# Substitutions in a minibinder against a type-4 uracil-DNA glycosylase

The target was a bacterial type-4 uracil-DNA glycosylase.

Target sequence: MSLEQLAKDMQNCTRCGLSEGRNKLVFGVGNPKAKLMLIGEGPGKDEDEQGVPFVGRAGQLLDRILAAIDLTREDVYIANIVKCRPPNNRVPNRVEAKACLPYLYRQIELIQPQIIVLLGNTALQNLIGPDARITKMRGQWLESQSGIKIIATYHPAAVLRDPNRRRPVWEDFQMVQEEYHKLKGNS

Starting binder sequence: SRRERKRRQIRRIQGQMVALMEFYVDPGDPNRARLDELVAAVRAIPPDDGADEAALAVIREVGETWPDLAEGLLPFVDAIRRVLAQ

Modelled complex:
């Protein structure tokens, strides 16, 4: 099964109640063979309307930090914990995240990324553990059981609310760039 | 050619500098017009000998308003110098 076929298969998903409020399902976007995958929380208003992750103000900020490390959306794969917009952009609850997570695990399996960046607490807690805290764990390399390198950083929406988070995010993405270059054999 | 490769590499580094500058300063920031002037200054640097010193001069001006950003830009000067030394 390809990533494209998975996207088609889930277009009409109703596994959780978020399907009732969505305009468009936001599956993910990017290189289906990306070495670097970025995982956020869920769609906002702009993403819900367009069906593409990270296209609002937070997405534009993400584009800037990727460009600062010489990457584009075509180089990476971008997805979220949940694929449907929660009402009023609230954080998805545990039931909603749990219902949607199998799609994300399937995306990871199909893409086979070597590096995952977790953007914010929701992504961190759903993929690492409910007791994980972004302020404690950002900027540290972790490793999955399958050998994927994982690093957490602040979600771009949190950076928009608190500019003091810009420097830590840039530091985290410099670590990402360093690791990414080892995979390409470039420096 | 080797010269054209070095010029492309320096232009890429300048693009990375601009991207970081635009990451740091929101489009709605009251000082955004000043940032845009400094972005234009980076883009105007010829990607040749002296590009490192010209970038450093712009970074000093960035530092008058955004000292943390200026500090974050310094590694790009080192990157330009490495390309020029090839």

All structures and binding changes described here were predicted by computation, and none was measured.

## Trial 1: D49->E

With D49->E, in a binder loop, predicted binding was stronger than for the starting design. Glutamate kept the negative charge and added a methylene group. Neither residue made a persistent contact with the target, so the contacts did not explain the gain. This variant became the baseline.

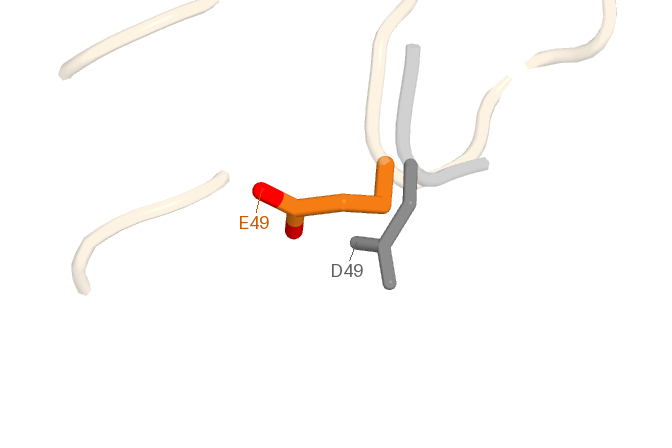
D49->E, with the old side chain in gray and the new in orange; target residues, blue in close-ups, were too distant to draw here. Here and below, any dashes link polar atoms that lie close in one sampled model; the text counts only contacts that most of the models share.

## Trial 2: E71->W

E71->W, in binder helix 4, made predicted binding much weaker. The glutamate had formed a salt bridge with target R167, whereas tryptophan found no lasting partner on the target. Either the lost charge or the bulky ring could have been responsible, and this trial alone could not separate them. E71 was kept.

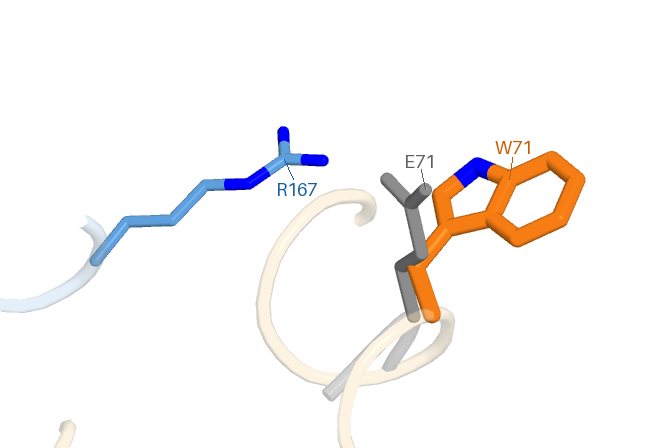
E71->W on the binder, with target R167.

## Trial 3: A19->G

Predicted binding was far weaker after A19->G in binder helix 1. The alanine methyl group had rested against target A67 and A68, and without it the binder could not be placed reliably. Glycine probably removed a close nonpolar fit and may also have loosened the helix. The baseline stood.

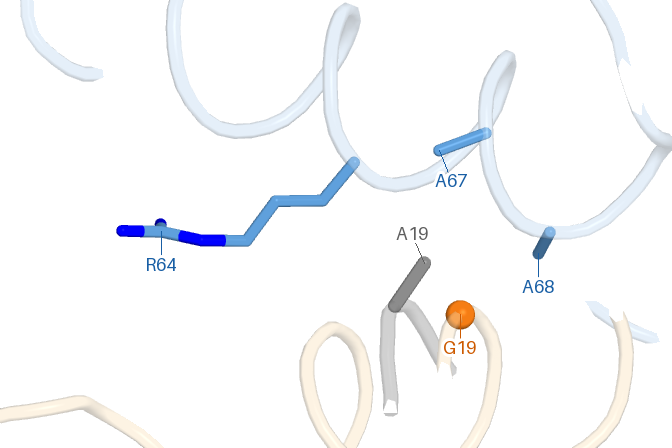
A19->G, shown with target R64, A67 and A68.

## Trial 4: D68->T

The substitution D68->T in binder helix 4 gave much weaker predicted binding and was dropped. Aspartate had lain against target R167 and formed a salt bridge with it, while the threonine variant had no dependable bound structure. A neutral, beta-branched side chain may have suited both the arginine and the helix poorly.

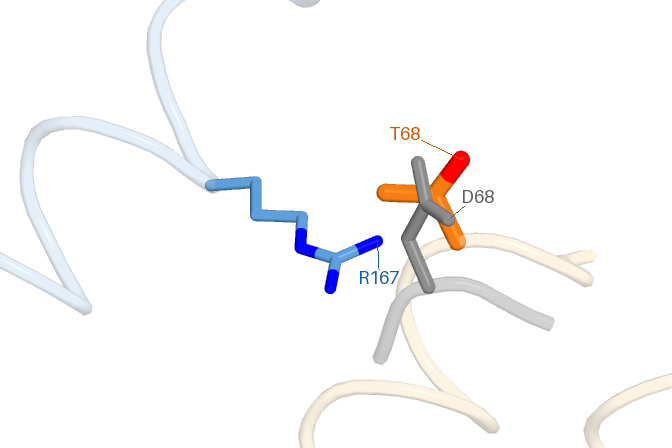
D68->T on the binder, alongside target R167.

## Trial 5: E71->D

E71->D, in binder helix 4, left predicted binding about the same. The shorter aspartate kept the charge but only grazed target R167, where glutamate had made a salt bridge. That bridge therefore appeared dispensable, making tryptophan's bulk or nonpolar character the likelier problem in trial 2. The baseline retained E71.

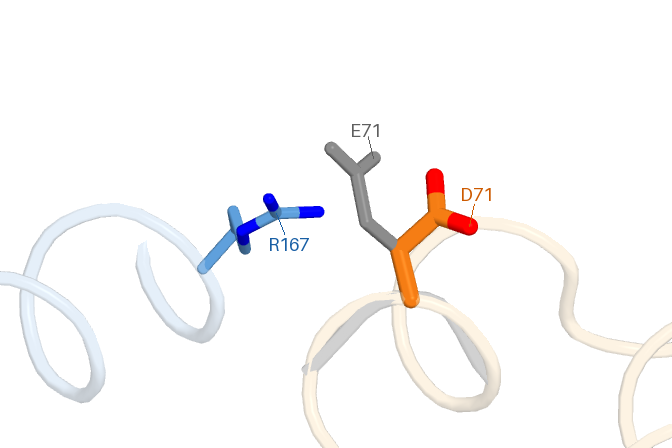
E71->D, drawn with target R167.

## Trial 6: A19->L

A19->L, in binder helix 1, produced far weaker predicted binding. Alanine had fitted against target A67 and A68, but with leucine the binder's position became uncertain. Since glycine had also fared badly, the target helix seemed to favor a methyl group here and leave room for little more. A19 stayed.

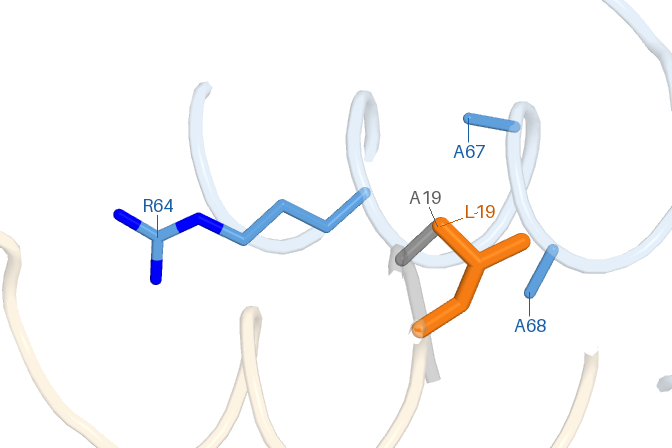
A19->L, with R64, A67 and A68 of the target.

## Trial 7: L20->M

Predicted binding became much weaker with L20->M in binder helix 1. Leucine had nestled against target A68 and W170, and the methionine variant gave no trustworthy arrangement of the complex. Both residues are hydrophobic, so leucine's branched shape and lower flexibility probably mattered. The substitution was discarded.

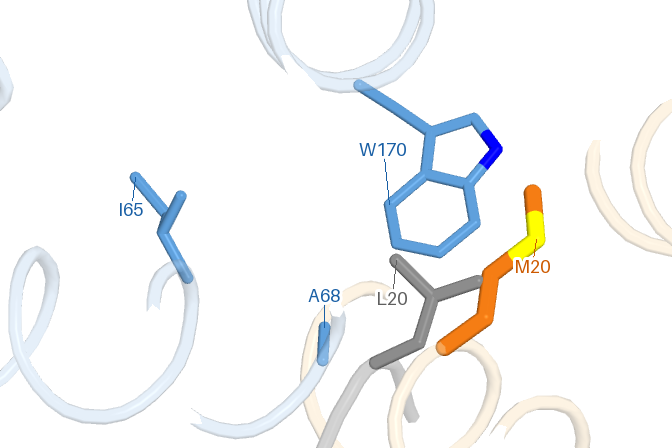
L20->M, shown with target I65, A68 and W170.

## Trial 8: Q16->Y

For Q16->Y, in binder helix 1, predicted binding was far weaker. Glutamine had hydrogen-bonded to the backbone of target A68 while lying against that residue and target D70. No clear binding mode emerged with tyrosine, whose rigid ring probably could not reproduce the fit of the slender amide. Q16 remained.

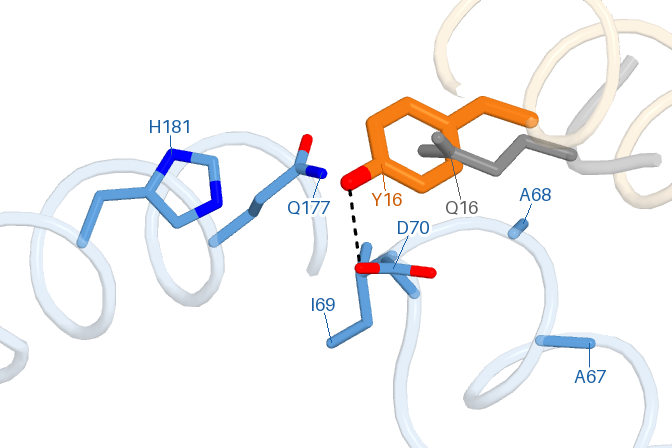
Q16->Y, with target residues including A68, I69 and D70.

## Trial 9: E22->D

E22->D, in binder helix 1, led to much weaker predicted binding and was not kept. Glutamate had only brushed target R64, whereas aspartate settled against it in a salt bridge.

Other contacts shifted as well. Binder D26 traded its salt bridge with target R57 for one with R166, binder Y24 stopped leaning on R166, and the backbone hydrogen bond between binder G72 and target W170 disappeared. These wider changes apparently outweighed the local gain.

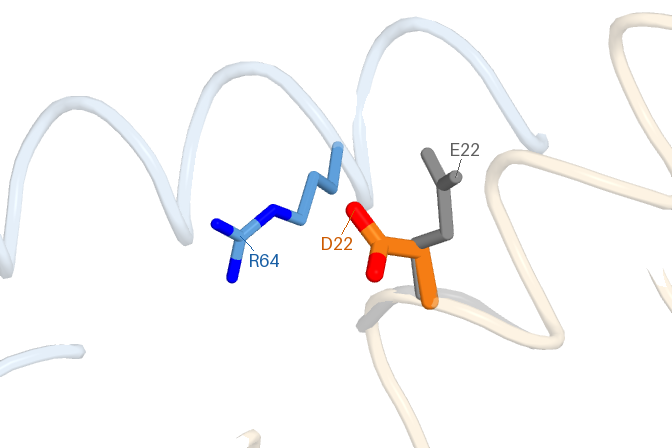
E22->D on the binder, with target R64.

## Trial 10: P75->V

P75->V, in binder helix 4, made predicted binding stronger. Proline had been in marginal contact with target Q174, and valine lightly touched both Q174 and W170. Replacing proline restores a backbone NH, which may have steadied the helix, and the slight nonpolar contact with W170 may have helped too. The new baseline carried D49->E/P75->V.

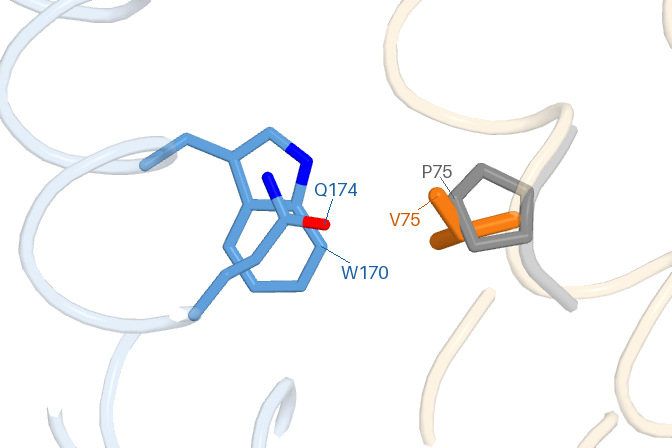
P75->V, drawn with target W170 and Q174.

## Trial 11: D68->E

Predicted binding was essentially unchanged by D68->E in binder helix 4. Aspartate's salt bridge with target R167 gave way to a glancing contact. Taken with the threonine result, this suggested that a nearby negative charge, or the absence of beta-branching, mattered more than the exact bridge. Binder D68 was retained.

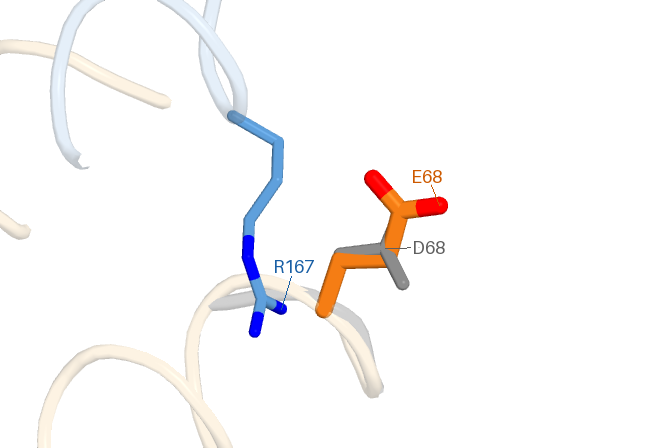
D68->E, shown with R167 of the target.

## Trial 12: A19->E

With A19->E in binder helix 1, predicted binding was far weaker, and the baseline held. Alanine's fit against target A67 and A68 was replaced by an unreliable model of the complex. Glutamate probably crowded the same tight space as leucine, with the added cost of burying a charge.

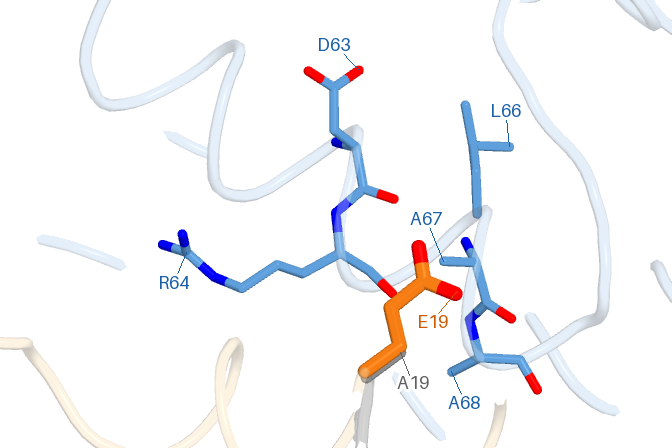
A19->E laid onto the baseline's pose, with target D63, R64, L66, A67 and A68.

## Trial 13: Q16->R

Q16->R, in binder helix 1, resulted in much weaker predicted binding. Glutamine had contacted target D70 and hydrogen-bonded to the backbone of target A68. Arginine could in principle pair with D70, but the variant had no well-defined placement. As with tyrosine, a larger side chain seemed unable to match the amide's geometry, and Q16 stayed.

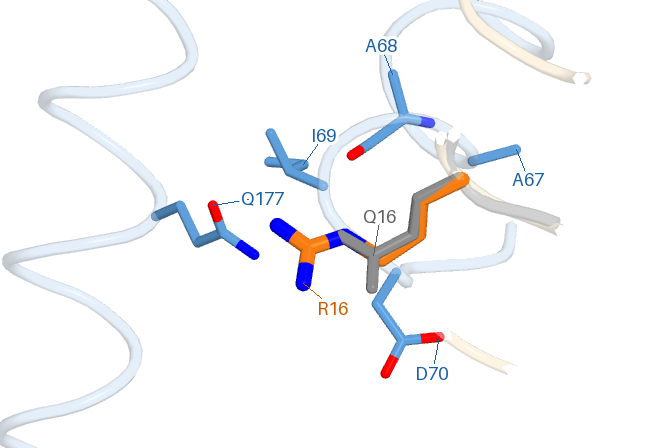
Q16->R superimposed on the baseline's pose, with target A67, A68, I69, D70 and Q177.

## Trial 14: E71->R

The charge reversal E71->R in binder helix 4 made little difference to predicted binding. In place of a salt bridge, it put a positive charge close to target R167. Charge thus seemed unimportant at this position, where a flexible polar side chain could perhaps adjust in ways that tryptophan could not. The substitution was not carried forward.

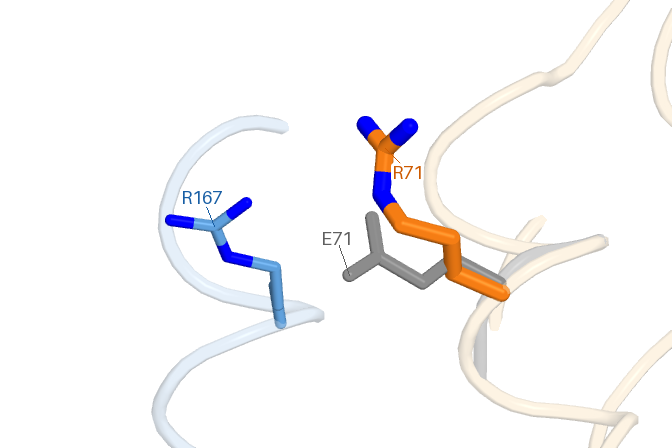
E71->R on the binder, alongside target R167.

## Trial 15: F76->S

Predicted binding was much weaker for F76->S in binder helix 4. Phenylalanine had rested on target W170, and with serine the bound arrangement was left in doubt. A small polar residue presumably could not cover the indole ring, and it may also have disturbed the binder's own packing. F76 was kept.

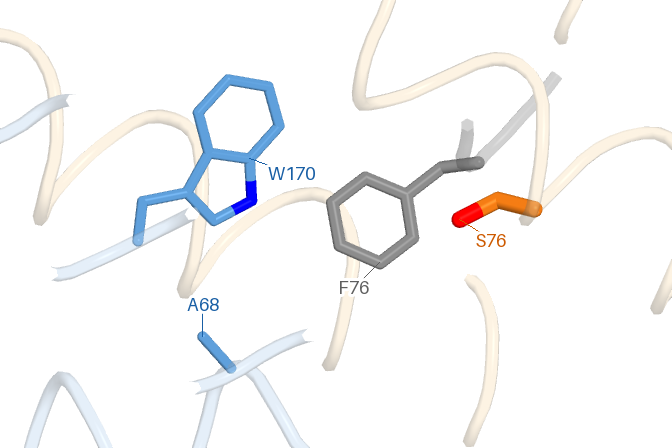
F76->S, with target A68 and W170.

## Trial 16: D78->E

D78->E, in binder helix 4, had no appreciable effect on predicted binding. Neither acid engaged the target consistently, which fitted a neutral result for so conservative a change. The baseline was left as it was.

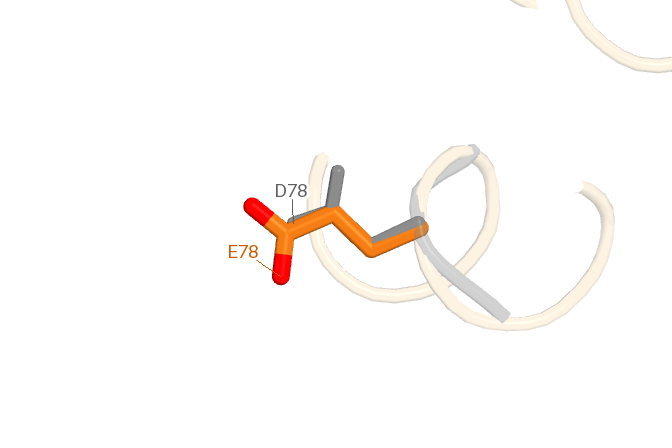
D78->E on the binder, with no target residue near enough to draw.

## Trial 17: F23->W

After F23->W in binder helix 1, predicted binding was far weaker. Phenylalanine had sat among target L61, R64, I65, R166 and V169, with a backbone hydrogen bond to R166. Tryptophan kept L61, I65 and V169 and reached target V159, but lost R64 and R166, including the hydrogen bond. Binder E22 also stopped resting against R64. The larger ring probably changed how the helix was seated, and F23 was retained.

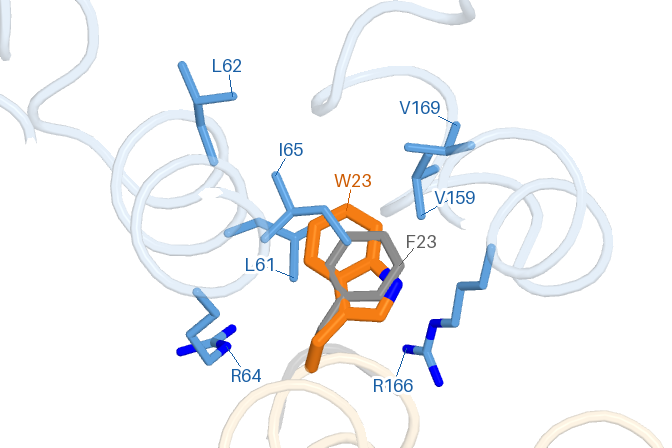
F23->W among target L61, L62, R64, I65, V159, R166 and V169.

## The best design

The best design carried D49->E/P75->V. Its predicted binding was much stronger than that of the starting design, and its interface was modelled with confidence.

Final binder sequence: SRRERKRRQIRRIQGQMVALMEFYVDPGDPNRARLDELVAAVRAIPPDEGADEAALAVIREVGETWPDLAEGLLVFVDAIRRVLAQ

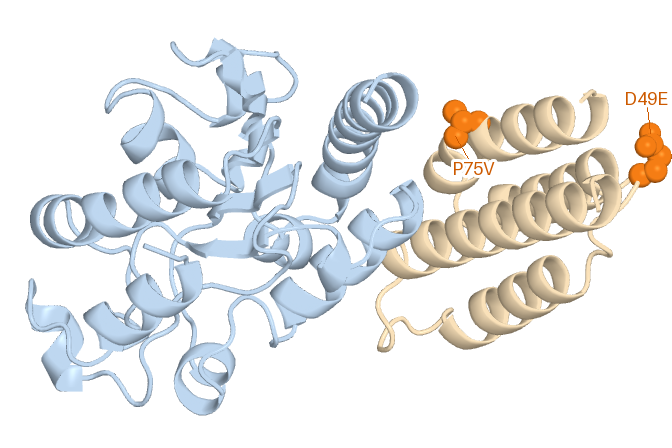
The whole final complex, with the target in pale blue, the binder in pale orange and the side chains from D49->E/P75->V as orange spheres.

## What the predictions favored against this target

Binder helix 1 carried most of the interface, and the predictions favored closely fitted side chains along it. These were glutamine at 16 for the backbone of target A68, alanine at 19 against target A67 and A68, leucine at 20 against target A68 and W170, and phenylalanine at 23 in the hydrophobic patch around target L61, I65 and V169. Glutamate was preferred to aspartate at 22. Salt bridges from binder R12 to target D70 and from binder D26 to target R57 were present but never tested directly, as was the contact of binder Y24 with target R166.

On binder helix 4, the predictions favored phenylalanine at 76 against target W170, valine over proline at 75, and either acid at 68 near target R167. Position 71 accepted glutamate, aspartate or arginine. Away from the interface, glutamate was favored at binder position 49 for no evident reason.

The binder changes to avoid, by these predictions, were larger side chains at 16, 19 and 23, glycine at 19, methionine at 20, threonine at 68, tryptophan at 71 and serine at 76. Preserving the fit against the target's helices appeared to matter more than adding or keeping an individual salt bridge.